The target is a polyketide cyclase from an unclassified Mycobacterium.

Target sequence: MTQIDEQRTIAAPPERVFDWLLNPENLTVSRWFRQAAWVDASGPGVGATREVRTFGFWVHEQITAYDAPRSCSYRVVDGFPPVHQNGTLTCSPSGGGTHVDWVSRYTIAARGGGKVLEVLTAPLMRLFVFRAILTGCAKALEKS

Starting nanobody, numbered sequentially along the chain: EVQLVESGGGLVQAGGSLRLSCVASGIDIEDRTMAWYRQPPGNERDWVATIMTSGPKYADSVKGRFTVSRDNAKNTLYLQMNSLEPEDTATYYCWDLFLKIWGQGTLVTVSS

Folding the sequences together gives this model.
């Protein structure tokens, strides 16, 4: 199992940071993601499911724990290609702003060298997905 | 131009059934995530059901009574509505999740 830990302090209140990160349309600040949306009308909350698409691939992520504005956990419940993934996003007050801690865990099937693929993809996902999203959040919220 | 055209609405007595259709043009509906919404008179649009590659998802109020499906050969999305109640009275809309386009709607009236 591969774990990605990405952290950032953002100069904005935790409520604003958390809401921004939970809006699936904001995921597309990462060029990795083409489209993302909630598949039901309920928005964020336990049981809510979002569809996230990349170039020809897609995942459905379901919220498994939701404690706004402090934390949210999710897991992949379906997708192509198949992957076991879950994550937790934590927002805590920090010096008038918000410290964000984003932990993601994933496994690529071991047949045919899945662990090698995990090692090779982890730095790319950390940079182009998690860090890009947190940087986009900071840029969007700190200039207000 | 992409268009979604709903049909099949009408007046039905409580306990009855209707099947709604949404014919798509300008896109192929295969493997697309599409949804049904409804707008009761004087109220906001409510989510009813979504069909995804992984299968359907339903609002709690319609679970067990409504079934969403599609026929790729006819490029048509369906909503089978059984055990209709007066509270199901609404204009029903077809929706494409990522194009964010609506159909014109079809009115369903369920009489007591």
């Amino acid at each position: 199992m591969t774990q990605i830990d990405e952290q950032r302090t953002i100069a904005a209140p935790p409520e604003r940071v958390f809401d921004w990160l939970l809006n699936p349309e904001n995921l597309t600040v990462s060029r990795w993601f083409r489209q993302a949306a909630w598949v039901d009308a309920s928005g964020p909350g336990v049981g809510a499911t979002r569809e996230v698409r990349t170039f020809g691939f897609w995942v459905h992520e379901q919220i498994t724990a939701y404690d706004a504005p402090r934390s949210c956990s999710y897991r992949v419940v379906d997708g192509f290609p198949p992957v076991h993934q879950n994550g937790t996003l934590t927002c805590s007050p920090s010096g008038g702003g918000t410290h964000v801690d984003w932990v993601s865990r994933y496994t690529i099937a071991a047949r045919g060298g899945g662990k090698v693929l995990e090692v090779l993809t982890a730095p790319l996902m950390r940079l182009f997905v998690f860090r890009a999203i947190l940087t986009g959040c900071a840029k969007a919220l700190e200039k207000s | 131009e992409v268009q979604l055209v709903e049909s099949g609405g009408g007046l039905v007595q409580a306990g009855g059934s209707l099947r709604l259709s949404c014919v798509a043009s300008g896109i192929d509906i295969e493997d697309r995530t599409m949804a049904w919404y409804r707008q009761p008179p004087g109220n906001e649009r409510d989510w009813v059901a979504t069909i995804m590659t992984s299968g359907p998802k339903y609002a709690d109020s319609v679970k067990g009574r409504f079934t969403v499906s599609r026929d790729n050969a006819k490029n048509t999305l369906y909503l089978q509505m059984n055990s209709l109640e007066p509270e199901d009275t609404a204009t029903y809309y077809c929706w494409d999740l990522f194009l964010k386009i609506w159909g014109q709607g079809t009115l369903v009236t369920v009489s007591s």

All structures here, and all verdicts on whether a swap helps, hurts or preserves binding, are computed rather than measured.

## Candidate 1

Does the binder's T53L variant bind the target more tightly than the starting sequence does?

Prediction: Yes, more tightly. Threonine and leucine at this CDR2 position both rest against target W58, but the longer, nonpolar leucine plausibly covers the ring better. Next door, binder S54 gains packing against target H60. This variant becomes the parent sequence.

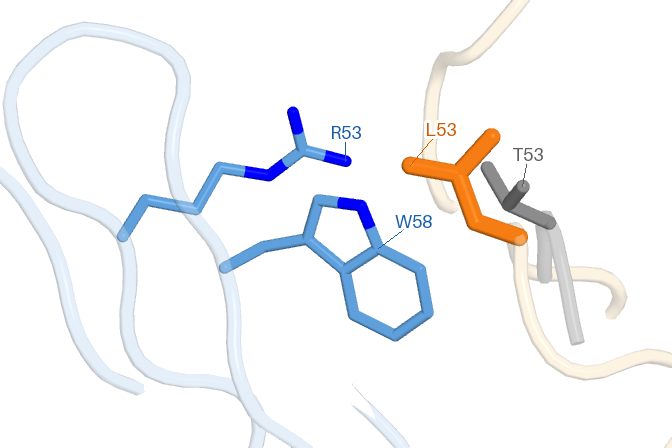
T53L beside target R53 and W58, with the old side chain gray, the new one orange and target residues blue. Only one of the repeated predictions is pictured each time, with dashes for its possible hydrogen bonds; the text counts only contacts that most of the models share.

## Candidate 2

Would the binder bind better or worse after D28T, R32N, S54R and P56T?

Prediction: Worse, apparently. In CDR2, S54 lay against target W58, H60 and D78 and hydrogen-bonded to H60. Arginine trades all this for a salt bridge to D78, perhaps a poor exchange. N32 in CDR1 only grazes target R53, while positions 28 and 56 make no lasting contact before or after. The parent sequence stays.

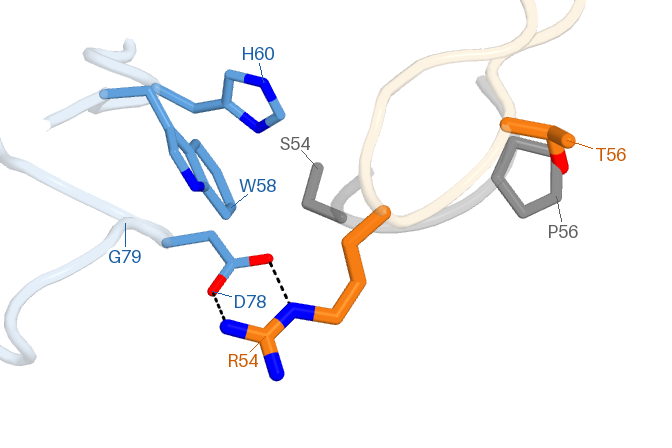
S54R and P56T near target W58, H60 and D78.

## Candidate 3

Would S54R alone make a stronger or a weaker candidate for binding the target?

Prediction: Much weaker, it seems. Serine's hydrogen bond to target H60 is given up, and the variant cannot be placed reliably, so its new contacts are unknown. An acidic target D78 nearby is evidently not enough to make arginine useful in this parent sequence. The swap is dropped.

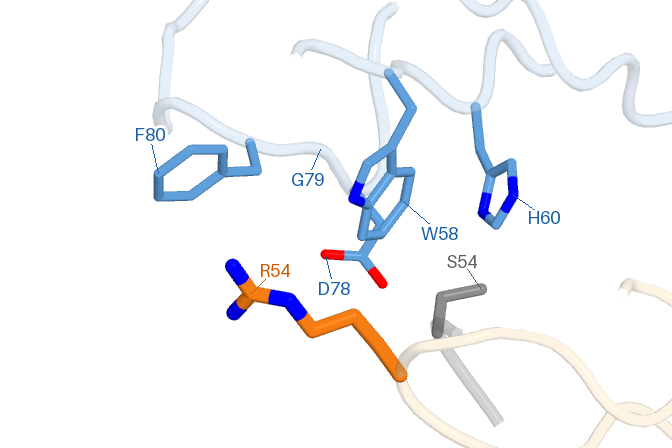
S54R with target W58, H60 and D78.

## Candidate 4

Is L53V worth making in the binder?

Prediction: Probably not; binding is predicted to fall. Valine still meets target W58, but binder S54 loses the packing against target H60 that arrived with leucine. Valine is short and branched near the backbone, like the original threonine, so reach may matter more than greasiness alone. L53 is kept.

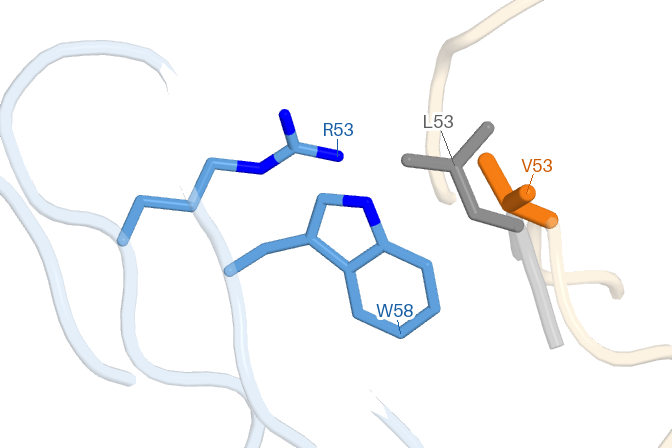
L53V next to target R53 and W58.

## Candidate 5

Before D31S, R32S, S54R and P56T go on the order sheet, do they hurt binding?

Prediction: No, together they help. R54 loses serine's hold on target H60, but forms a salt bridge to target D78 while lying against it and W58. In CDR1, position 31 keeps its backbone hydrogen bond to target R53, which S32 now brushes. T56, like the proline, stays clear of the target.

Elsewhere, binder T33 gains a hydrogen bond to target R53, and binder L53 extends its packing to target E51 and R53. Since S54R alone was harmful, its accompanying swaps matter, possibly by letting the loops settle differently. All four enter the parent sequence.

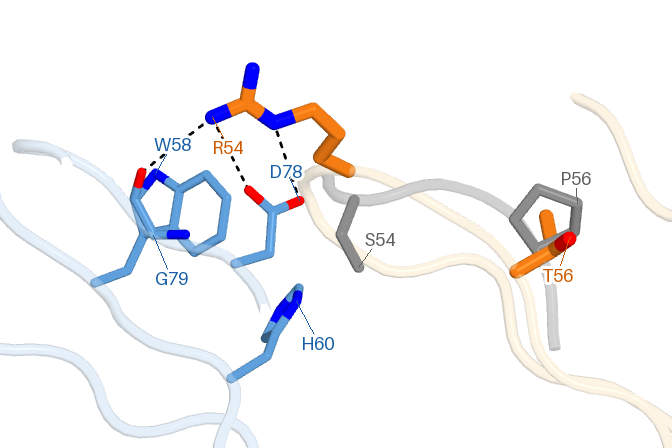
S54R and P56T facing target W58, H60 and D78.

## Candidate 6

Does a variant with S32T, M52F, F98L and K100R bind more tightly than the parent sequence?

Prediction: No, far less tightly. No dependable binding arrangement emerges. In the parent sequence, S32 is peripheral, M52 in CDR2 touches target V39 and H60, and F98 in CDR3 spreads across target Q35, A36, A37, E51 and R53. K100 pairs with target E25. Arginine preserves that charge, but leucine lacks the broad ring and F52 adds rigid bulk. Any of these might be responsible, and none is kept.

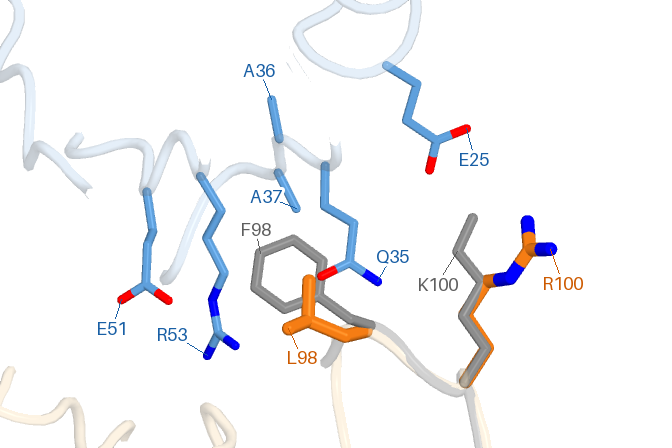
F98L and K100R, overlaid on the parent's pose, with target E25, Q35, A37 and R53.

## Candidate 7

Would the binder bind better or worse after L53T?

Prediction: Neither, it should be similar. Leucine lay against target E51, R53 and W58. Threonine keeps the W58 contact, hydrogen-bonds to E51 and R53, and adds a backbone bond to E51. These polar contacts, absent from the starting threonine, may offset the lost packing in this setting. The parent sequence retains L53.

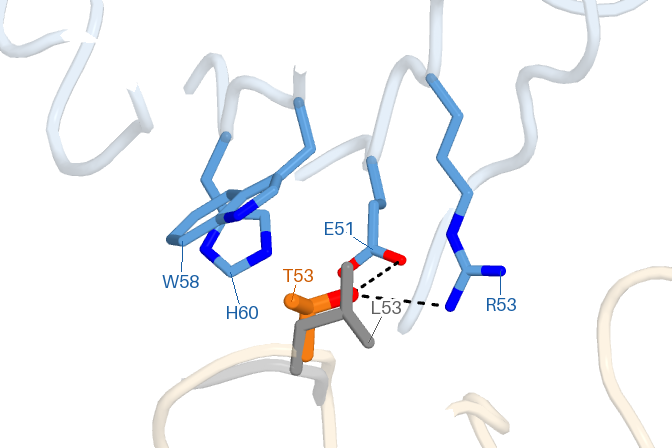
L53T among target E51, R53, W58 and H60.

## Candidate 8

Would S32Q, T33Q, M52S and R54N make a stronger or a weaker candidate?

Prediction: Much weaker, it seems. The modelled placement is uncertain, leaving only the old contacts to reason from. Position 32 had little role, but T33 hydrogen-bonded to target E51 and R53, where glutamine may be too long. Serine offers little of methionine's cover for target V39, and neutral asparagine cannot form a salt bridge with target D78. The set is discarded.

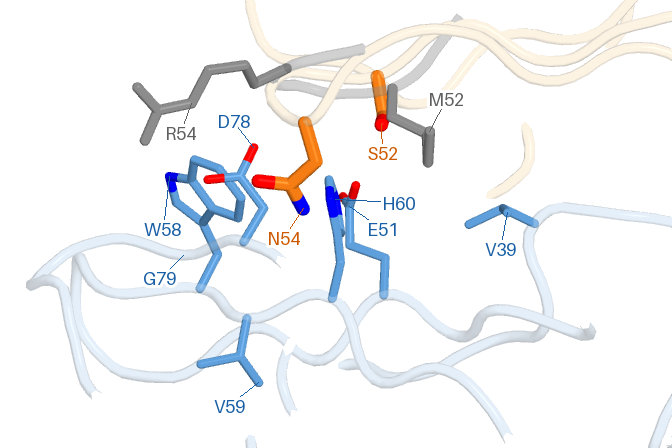
R54N and M52S, superimposed on the parent's pose, with target V39, W58, H60 and D78.

## Candidate 9

Are S31V, T50N, R54K and F98W worth trying together?

Prediction: Probably not; a large drop in binding is expected. No trustworthy complex results. T50 in CDR2 both touched target V39 and hydrogen-bonded to its backbone, a dual role that asparagine may not fill. Tryptophan could crowd the patch around target A37. Lysine keeps the positive charge at 54, and position 31 bonded through its backbone, but neither swap is thereby cleared. The parent sequence is unchanged.

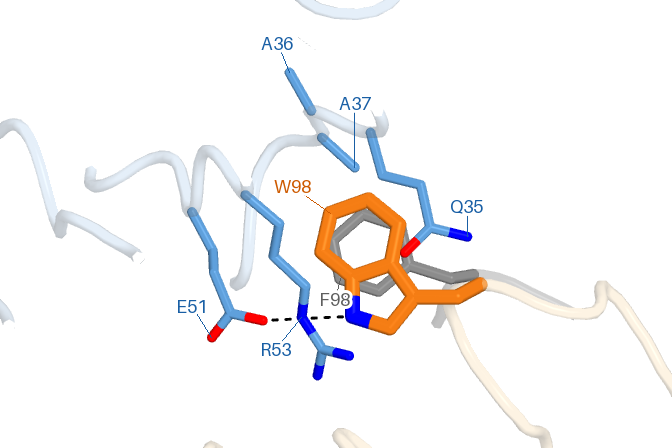
F98W with target Q35, A36, A37, E51 and R53.

## Candidate 10

Would ordering I29V, S31D, M34L and L97V cost any binding?

Prediction: No, binding actually improves. CDR1 positions 29 and 34 have no sustained target contact in either form, and D31 keeps the backbone bond to target R53. In CDR3, L97 sat against target A37 and V39, whereas the smaller valine only skims A37 and W38.

Binder L53 gains a backbone hydrogen bond to target E51, and binder K57 adds packing against its salt-bridge partner, target D40. The loops may seat better, though the swapped residues' own contacts do not explain the gain. All four join the parent sequence.

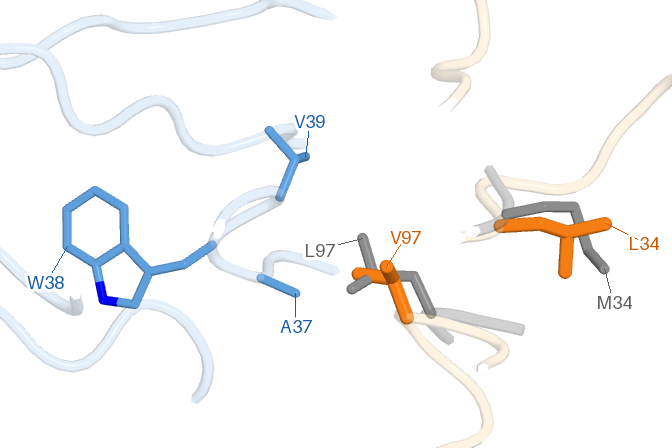
L97V and M34L with target A37, W38 and V39.

## Candidate 11

Does a variant with T33F, L53I, V97A and F98H bind more tightly than the parent sequence?

Prediction: No, far less tightly. Its position on the target is unresolved. F33 has no hydroxyl to bond with target E51 and R53, and histidine puts a smaller, more polar ring on F98's patch. Isoleucine changes the shape beside target W58, while alanine trims an already marginal contact at 97. Their separate effects are unknown, and none carries forward.

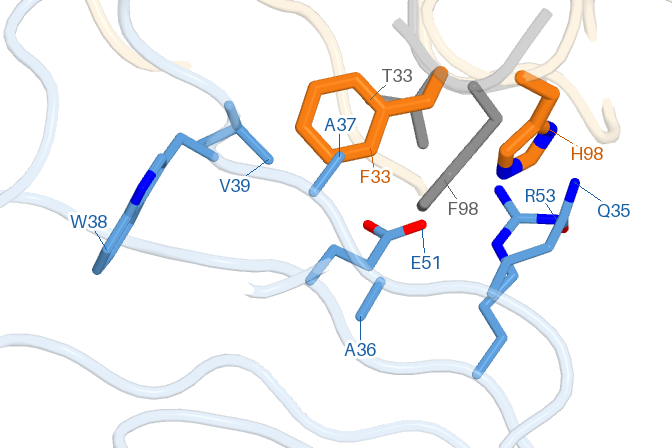
F98H and T33F, placed on the parent's pose, with target Q35, A37, E51 and R53.

## Candidate 12

Would the binder do better or worse with D31H, M52I, R54E and V97L?

Prediction: Much worse, apparently. E54 still touches target W58, but replaces the salt bridge with a negative charge close to target D78, making repulsion a likely contributor. H31 loses the backbone bond to target R53 and merely grazes it. Binder L53 loses its backbone bond to target E51, and K57 its packing and salt bridge with target D40. I52 maintains contact with target V39 and H60, and L97 again covers target A37 and V39, yet the set is rejected.

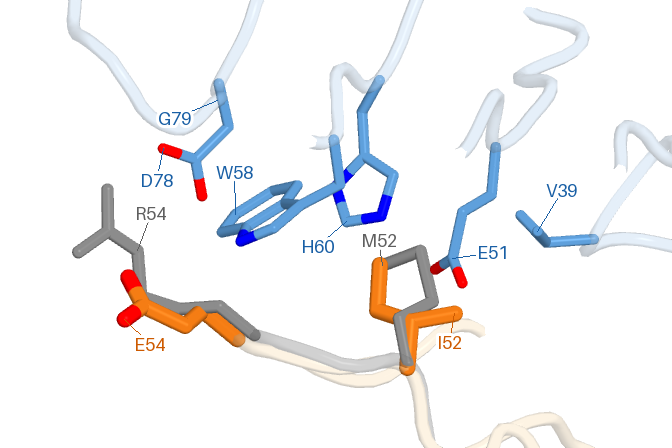
R54E and M52I near target V39, W58, H60 and D78.

## Candidate 13

Is a candidate with D31F, M52T, L53F and F98W a stronger or a weaker binder?

Prediction: Far weaker, it seems. It finds no convincing fit. Positions 31, 53 and 98 all border target R53, so enlarging them together could overcrowd that area. Threonine may also fall short of methionine's reach to target V39 and H60. The parent sequence stands.

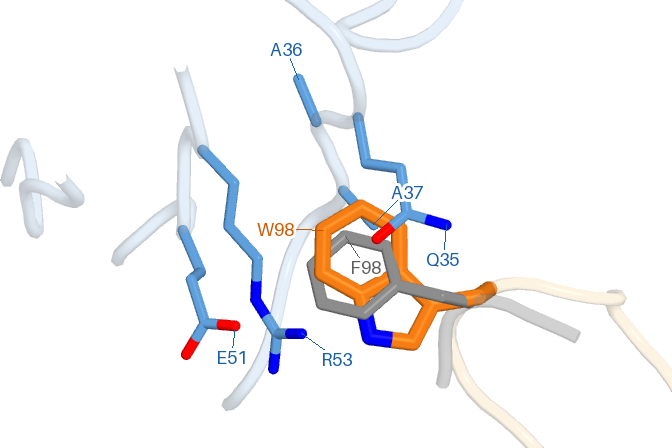
F98W alongside target Q35, A37, E51 and R53.

## Candidate 14

Is there anything to gain from L53S, R54S, V97R and F98Y?

Prediction: Probably not; binding should fall sharply. The new contacts cannot be read with confidence. The serines remove much of the surface that met target W58, along with the charge that paired with target D78. Arginine brings bulk and charge near target A37, and tyrosine adds a hydroxyl to a well-used ring. No single cause is isolated, and the swaps are set aside.

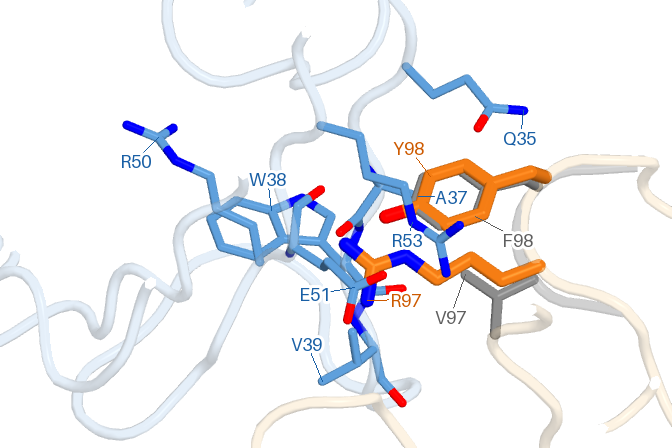
F98Y and V97R, mapped onto the parent's pose, with target A37, W38, E51 and R53.

## Candidate 15

Before ordering T33H, M52T, V97D and F98Q, should we expect binding to suffer?

Prediction: Yes, severely. No reliable complex is obtained. Threonine, aspartate and glutamine replace nonpolar side chains along target A37 and V39, where polar groups may find few partners. Histidine may not reproduce T33's hydrogen bonds to target E51 and R53. The parent sequence is retained.

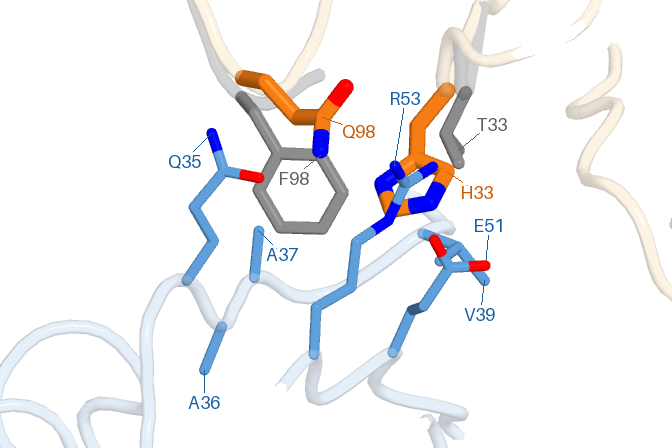
F98Q and T33H, shown on the parent's pose, with target Q35, A37, E51 and R53.

## Candidate 16

Does a variant with M52F, L53K, K57R and F98L bind more tightly than the parent sequence?

Prediction: No, much less tightly. Its binding geometry remains uncertain. K57 in CDR2 paired with target D40 and hydrogen-bonded to target T49 and the G47 backbone, a network that arginine's wider tip may not fit. Lysine at 53 brings positive charge near target R53, though acidic E51 is also close. M52F and F98L reshape the packing, as in candidate 6. None is adopted.

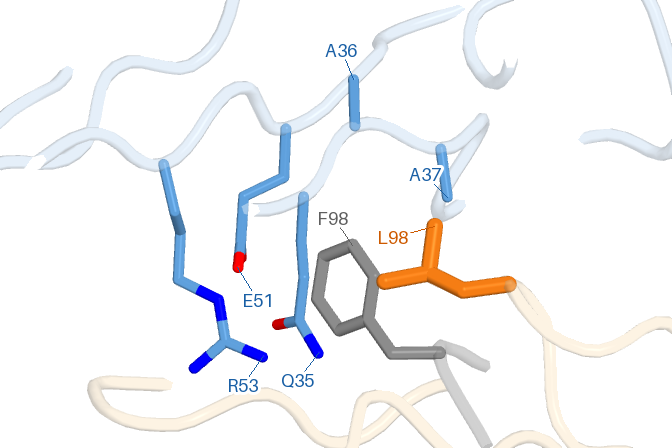
F98L with target Q35, A36, A37, E51 and R53.

## What this target wants

Candidate 10 is the best overall, with a confidently modelled interface and far better predicted binding than the start. It carries I29V, R32S, M34L, T53L, S54R, P56T and L97V, with position 31 back at aspartate.

Final sequence: EVQLVESGGGLVQAGGSLRLSCVASGIDVEDSTLAWYRQPPGNERDWVATIMLRGTKYADSVKGRFTVSRDNAKNTLYLQMNSLEPEDTATYYCWDVFLKIWGQGTLVTVSS

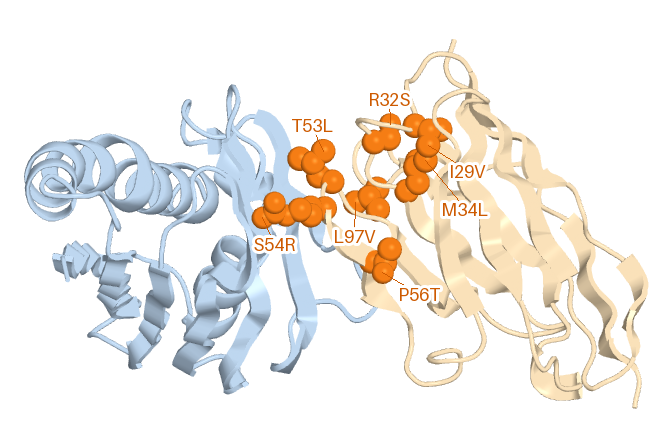
The whole final complex, target pale blue and binder pale orange, with side chains that differ from the start as orange spheres.

The predictions favor nonpolar cover for the target's strands: binder F98 over target Q35 to A37, M52 against V39 and H60, and framework W47 against D40 and A41. At binder position 53, beside target W58, leucine is favored over valine, and threonine matches it only when it finds hydrogen bonds.

Around this packing, the favored design uses small hydroxyl side chains, with binder T33 bonding to target E51 and R53, and T50 to the V39 backbone. Binder D31 holds target R53 through its backbone. Positive charges meet the target's acids: K57 with D40, K100 with E25, and R54 with D78, although R54 was introduced successfully only alongside D31S, R32S and P56T.

The predictions argue against a negative charge facing target D78, and against changing several anchoring residues at once. Every candidate that replaced binder T33, M52 or F98 fared far worse, but always with other swaps present, so none of those residues is shown to be indispensable by itself.